# Mutating a nanobody against ribosomal protein eL22

The target was the eukaryotic large ribosomal subunit protein eL22.

Target sequence: MVAVRAKVGSRGFTRQRQLAKGKKVFKIDCSIPASDGIFSDDILSNFQQYFQDNVKLNGRKGKLTSKVRVNMRENILSITTTMAYRKKYFKYLTKKFLKKKDLRDWIRILAKGKDTYQLKYFNIQDQEEA

Starting nanobody, numbered sequentially along the chain: QVQLVESGGGLVQPGGSLRLSCAASGFTFRNYLMNWYRQVPGQGLEWVTSILSRGRTFYADSVKGRFTVSRDNPKSTVSLQMNSLKPEDTGVYYCMARDYVNTDDVHWGQGTQVTVSS

All structures and binding effects described here came from computation rather than experiment.

## S50R

In the nanobody's CDR2, S50 hydrogen-bonded to the backbone of target D36. With arginine in its place, the variant was predicted to bind far more weakly than the starting design. No reliable binding arrangement emerged, perhaps because arginine was too long for a site so near the target's backbone.

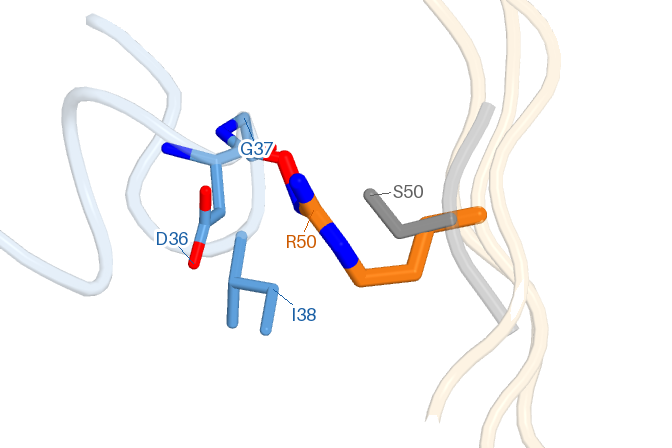
S50R near target D36, G37 and I38, with the old side chain gray, the new one orange and target residues blue. Each close-up shows one of several predicted models, with close polar atoms joined by dashes; a bond that most other predictions lack is treated as absent in the text.

## M34F

M34, in CDR1, had no stable contact with the target. The phenylalanine variant was predicted to bind more tightly and became the best design so far. F34 made no stable contact either, but nanobody N35 gained a hydrogen bond to target D36. The ring may have adjusted the nanobody's internal packing and so positioned its neighbor.

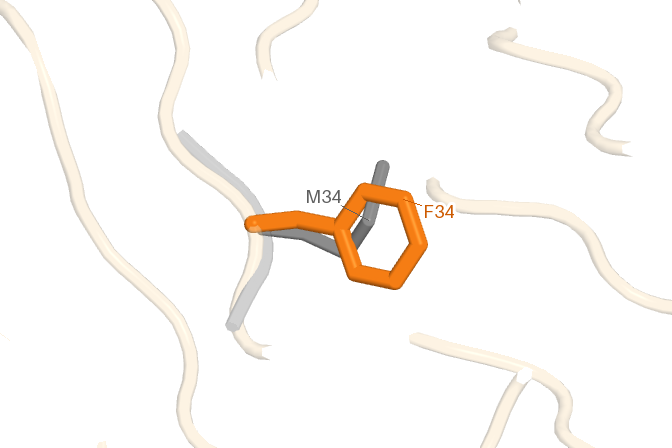
M34F, with no target residue near enough to draw.

## L33V

On the M34F background, valine replaced CDR1 residue L33, which rested against target Y121. Binding was predicted to be weaker. V33 still touched Y121, so the contacts did not explain the loss.

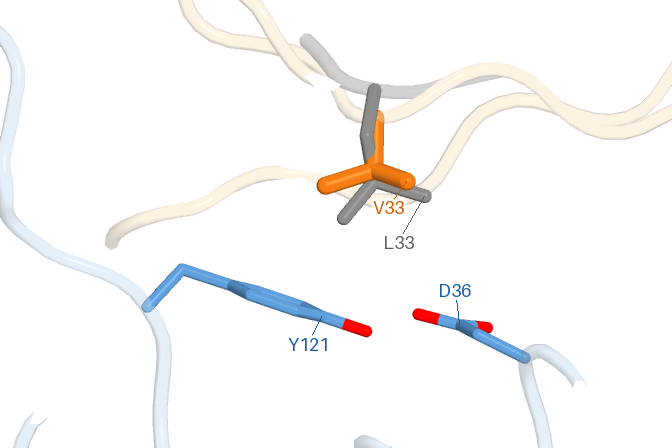
L33V beside target D36 and Y121.

## R56Y

R56 in CDR2 lay against target W106 and hydrogen-bonded to the backbone of target D102. Tyrosine left predicted binding about unchanged and was not kept. Y56 retained only the W106 contact, and nanobody Y100 lost touch with target I124. Packing between the aromatic rings may have offset these losses.

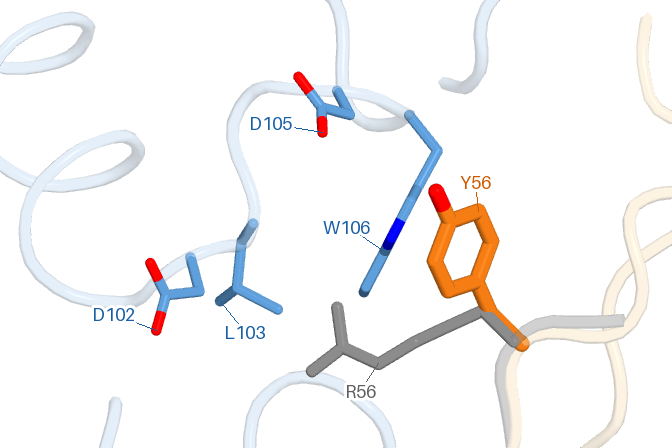
R56Y with target D102, L103, D105 and W106.

## R30K/F58L

This variant changed R30 in CDR1, which grazed target I124, and F58 in CDR2, which covered target I38 and L103. It was predicted to bind far more weakly than the M34F design. The nanobody could not be placed with confidence, and neither mutation could be blamed individually.

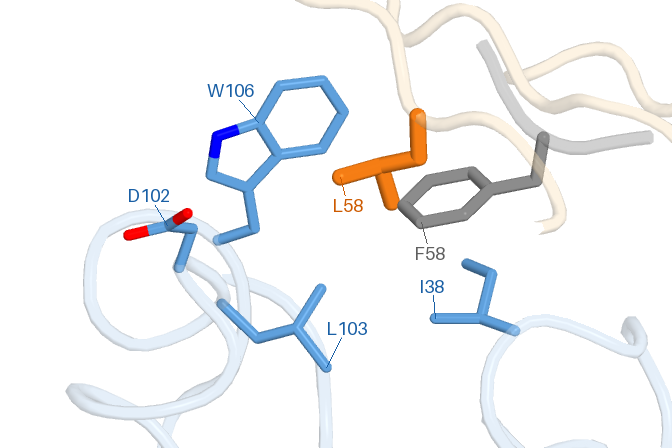
F58L among target I38, D102, L103 and W106.

## R54L/Y100F

R54 in CDR2 touched target W106 and hydrogen-bonded to the backbone of target D105, while Y100 in CDR3 contacted target Y121 and I124. Changing them to leucine and phenylalanine weakened predicted binding. L54 kept only W106 and F100 only Y121, so losses at either position could have been responsible.

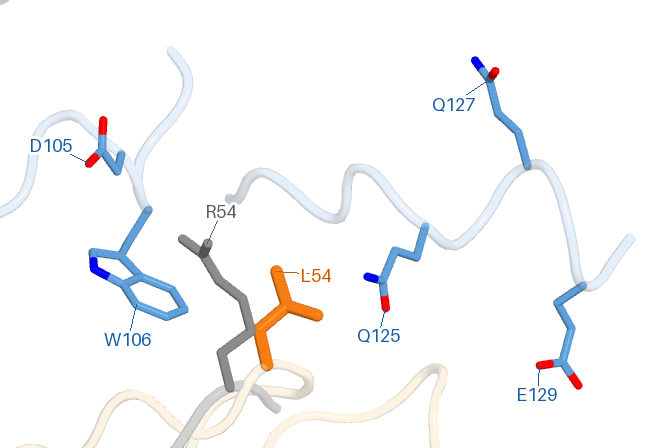
R54L near target D105, W106, Q125, Q127 and E129.

## L33P

Proline replaced nanobody L33, the leucine against target Y121. This variant was predicted to bind more weakly than the best design so far. P33 still reached Y121, and nanobody L52 now did too, but the bond from nanobody N35 to target D36 disappeared, as did the contact of nanobody Y100 with target I124. Proline's constrained backbone may have shifted nearby residues.

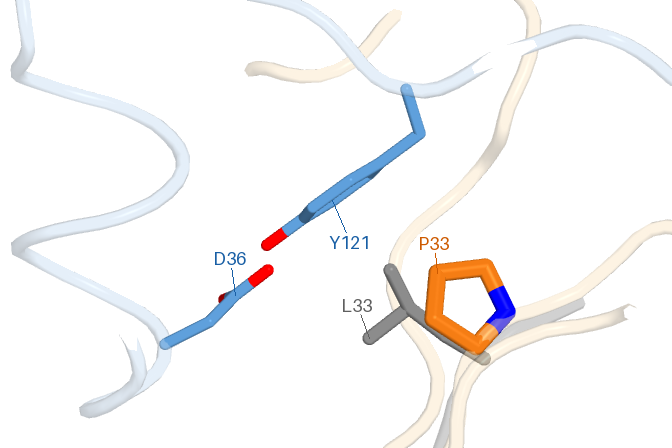
L33P beside target D36 and Y121.

## R98V

R98 in CDR3 formed a salt bridge with target D36, hydrogen-bonded to target S35 and lay against target I32 and D36. With valine there, the nanobody was predicted to bind far more weakly, and no dependable complex was obtained. A short, nonpolar side chain can supply neither polar interaction, which probably accounted for the drop.

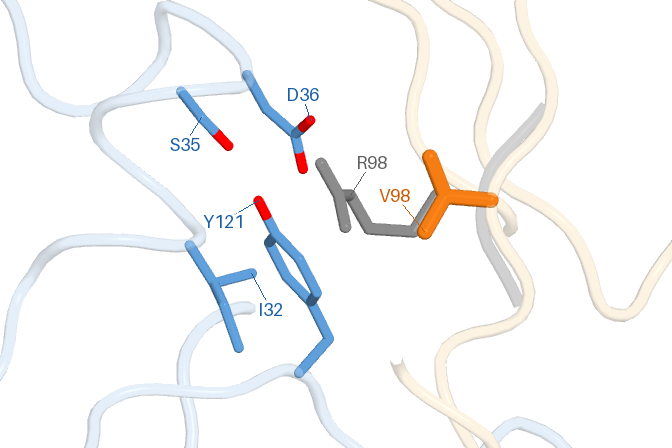
R98V laid onto the earlier design's pose, with target I32, S35, D36 and Y121.

## R54G

Glycine removed the side chain of nanobody R54, which had contacted target W106 and bonded to the backbone of target D105. The prediction was for weaker binding. G54 lost the hydrogen bond and only brushed W106. Leucine had lost the same bond, suggesting that arginine's reach and polar tip were useful here.

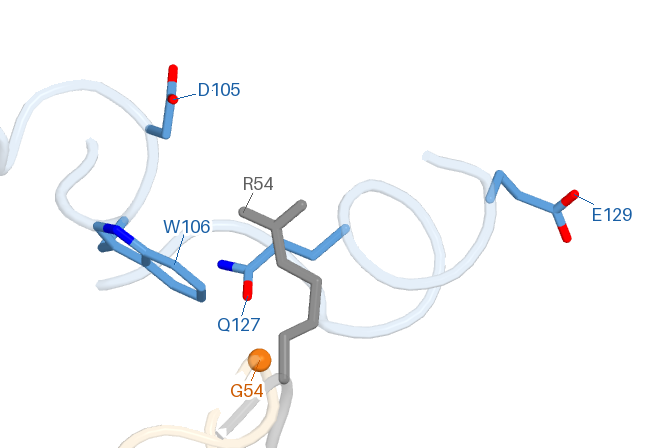
R54G near target D105, W106, Q127 and E129.

## F58D

Aspartate put a charge where nanobody F58 had met the target's hydrophobic I38 and L103. The variant was predicted to bind about as tightly as the M34F design and was not kept. D58 touched only I38, and nanobody W47 and R56 lost their hydrogen bonds to the target's backbone. However, nanobody D61 no longer sat near target D42, and relief of that repulsion may have compensated.

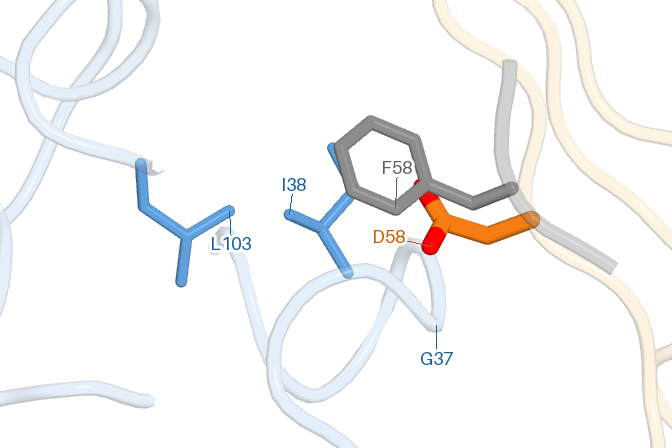
F58D with target G37, I38 and L103.

## S50R on the M34F background

Nanobody S50, still bonded to the backbone of target D36, was again changed to arginine. Predicted binding was far weaker, and once more the complex was uncertain. Crowding remained a plausible cause on both backgrounds.

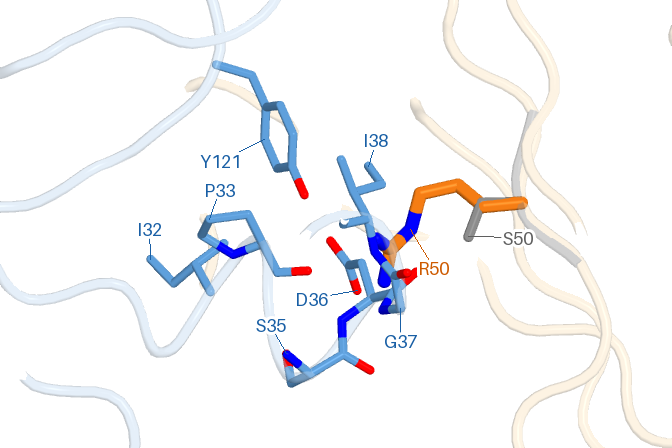
S50R laid onto the earlier design's pose, with target residues including S35, D36, G37 and I38.

## L33W

Tryptophan offered a large aromatic surface in place of nanobody L33, next to target Y121. The variant was predicted to bind much more weakly and had no trustworthy placement on the target. The double ring was probably too bulky for this site.

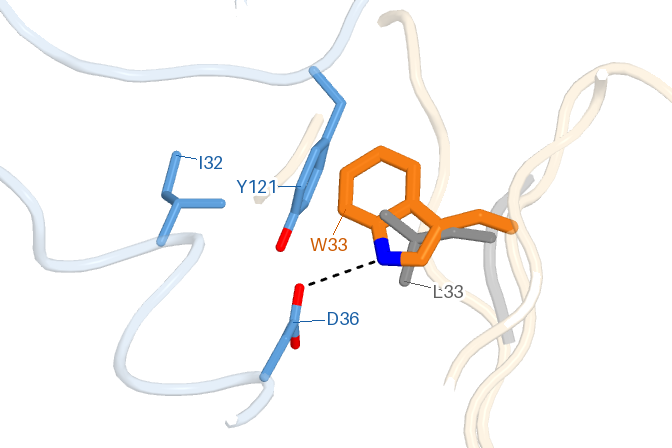
L33W near target I32, D36 and Y121.

## L33V/G55D

Valine again replaced nanobody L33 against target Y121, this time alongside aspartate at G55, a CDR2 position without a stable target contact. The pair was predicted to bind more tightly, making L33V/M34F/G55D the best design so far.

V33 kept the Y121 contact, and D55 made no lasting contact of its own. Nanobody S53, however, gained hydrogen bonds to target W106 and Q127. Because L33V alone had been unfavorable on the same background, G55D likely drove the gain, perhaps by settling the loop's shape. It was never tested without V33.

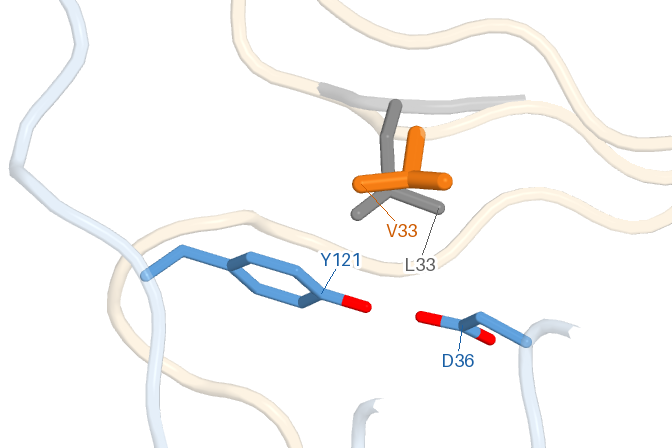
L33V in the paired variant, beside target D36 and Y121.

## R56N

In the updated design, nanobody R56 formed a salt bridge with target D102, in addition to bonding to its backbone and touching target W106. Asparagine made predicted binding far weaker. N56 held only the W106 contact, and nanobody S53 lost its new hydrogen bonds. The short, neutral side chain apparently could not engage D102, which may have loosened the loop.

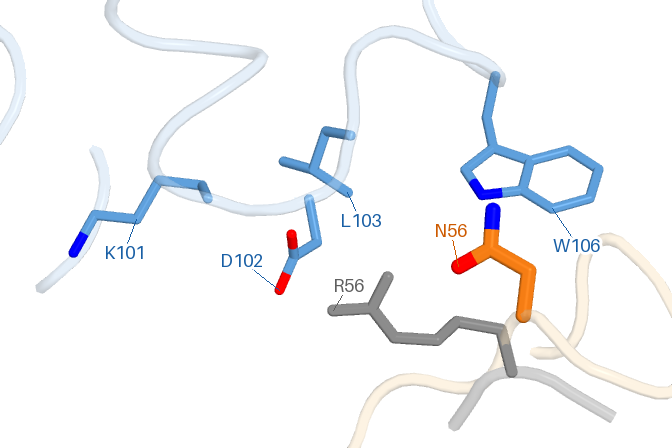
R56N with target K101, D102, L103 and W106.

## R56L

Leucine was next to replace nanobody R56 beside target D102 and W106. Compared with the best design so far, this variant was predicted to bind far more weakly. L56 touched W106 but lost D102. Nanobody L52 traded target W106 for Y121, nanobody S53 lost its backbone bond to W106, and nanobody R30 lost a salt bridge with target E128.

Hydrophobic contact alone seemed insufficient. Tyrosine may have been tolerated earlier because of its broad ring, or because that background had no D102 salt bridge to lose.

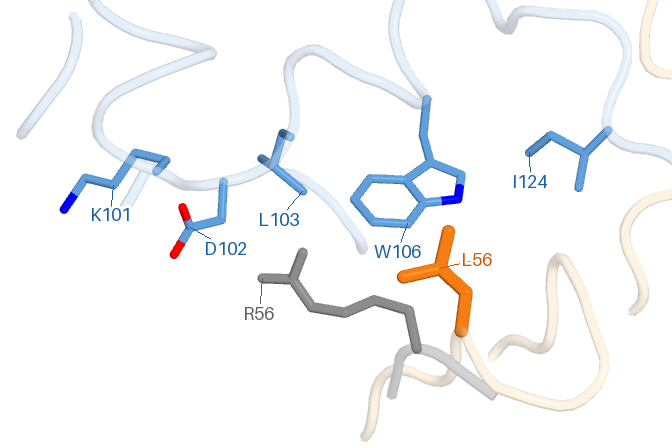
R56L with target K101, D102, L103, W106 and I124.

## L52F

L52 in CDR2 sat against target I38 and W106. With phenylalanine there, the nanobody was predicted to bind more tightly, and the mutation was carried forward. F52 kept both contacts and also reached target D36 and Y121. Nanobody R54 and F58 gained packing against target D105 and G37, respectively, although nanobody N35 lost its packing against D36. The larger ring probably filled this largely hydrophobic site more completely.

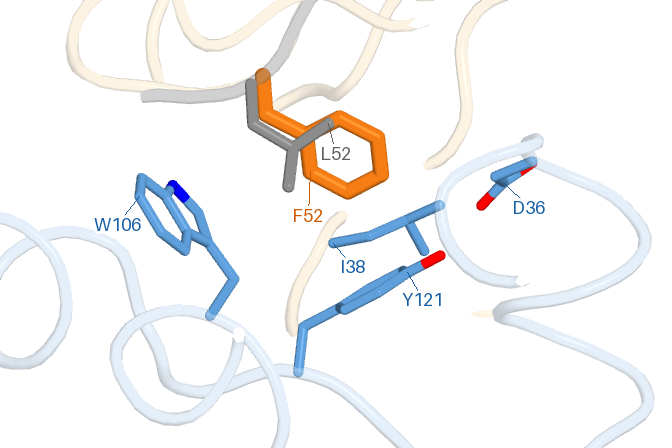
L52F among target D36, I38, W106 and Y121.

## Y100H

Y100 in CDR3 now spanned target Y121, I124 and Q127. The histidine variant was predicted to bind far more weakly than the best design so far. H100 lost Q127, and among other shifts, nanobody F52 lost target D36 and nanobody S53 lost its backbone bond to target W106. New contacts from nanobody V33, N35 and W47 did not compensate. The smaller, more polar ring may have covered this surface less well.

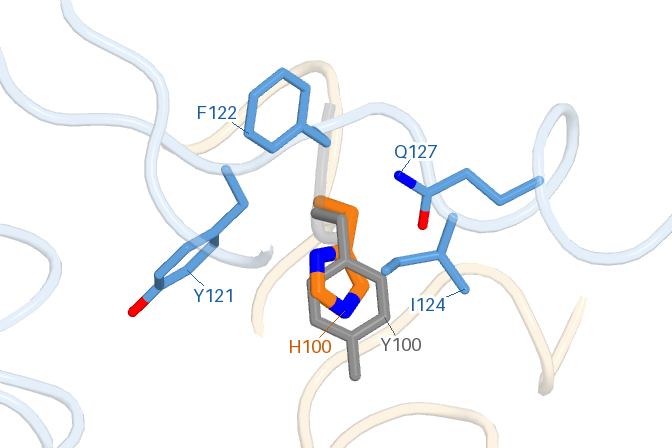
Y100H near target Y121, F122, I124 and Q127.

## L33V/M34F/L52F/G55D

The best design overall carried L33V/M34F/L52F/G55D. It was predicted to bind far more tightly than the starting nanobody, with a confidently modelled interface.

Final sequence: QVQLVESGGGLVQPGGSLRLSCAASGFTFRNYVFNWYRQVPGQGLEWVTSIFSRDRTFYADSVKGRFTVSRDNPKSTVSLQMNSLKPEDTGVYYCMARDYVNTDDVHWGQGTQVTVSS

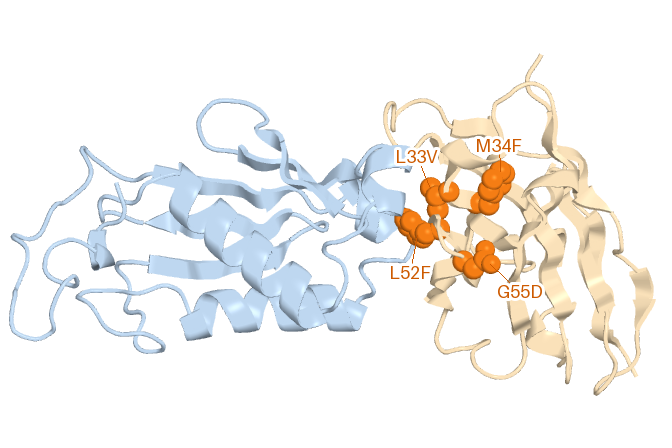
The whole final complex, with the target pale blue, the nanobody pale orange and side chains that differ from the start as orange spheres.

## What eL22 wants from a binder

Around target S35 and D36, the predictions favored polar partners: a positive R98 and a small S50 on the nanobody, accompanied by hydrogen bonds from its N35 and Y37. For target I38, W106, Y121 and I124, they favored aromatic surfaces, supplied by nanobody F52 and Y100. Long, positive side chains at nanobody positions 54 and 56 suited target D105 and D102 while also lying against W106.

The predictions also favored F34 and, alongside V33, D55, nanobody residues that seemed to act by positioning their neighbors. They argued against bulk at nanobody position 50, tryptophan or proline at 33, histidine at 100, and short, neutral replacements for the arginines at 54, 56 and 98.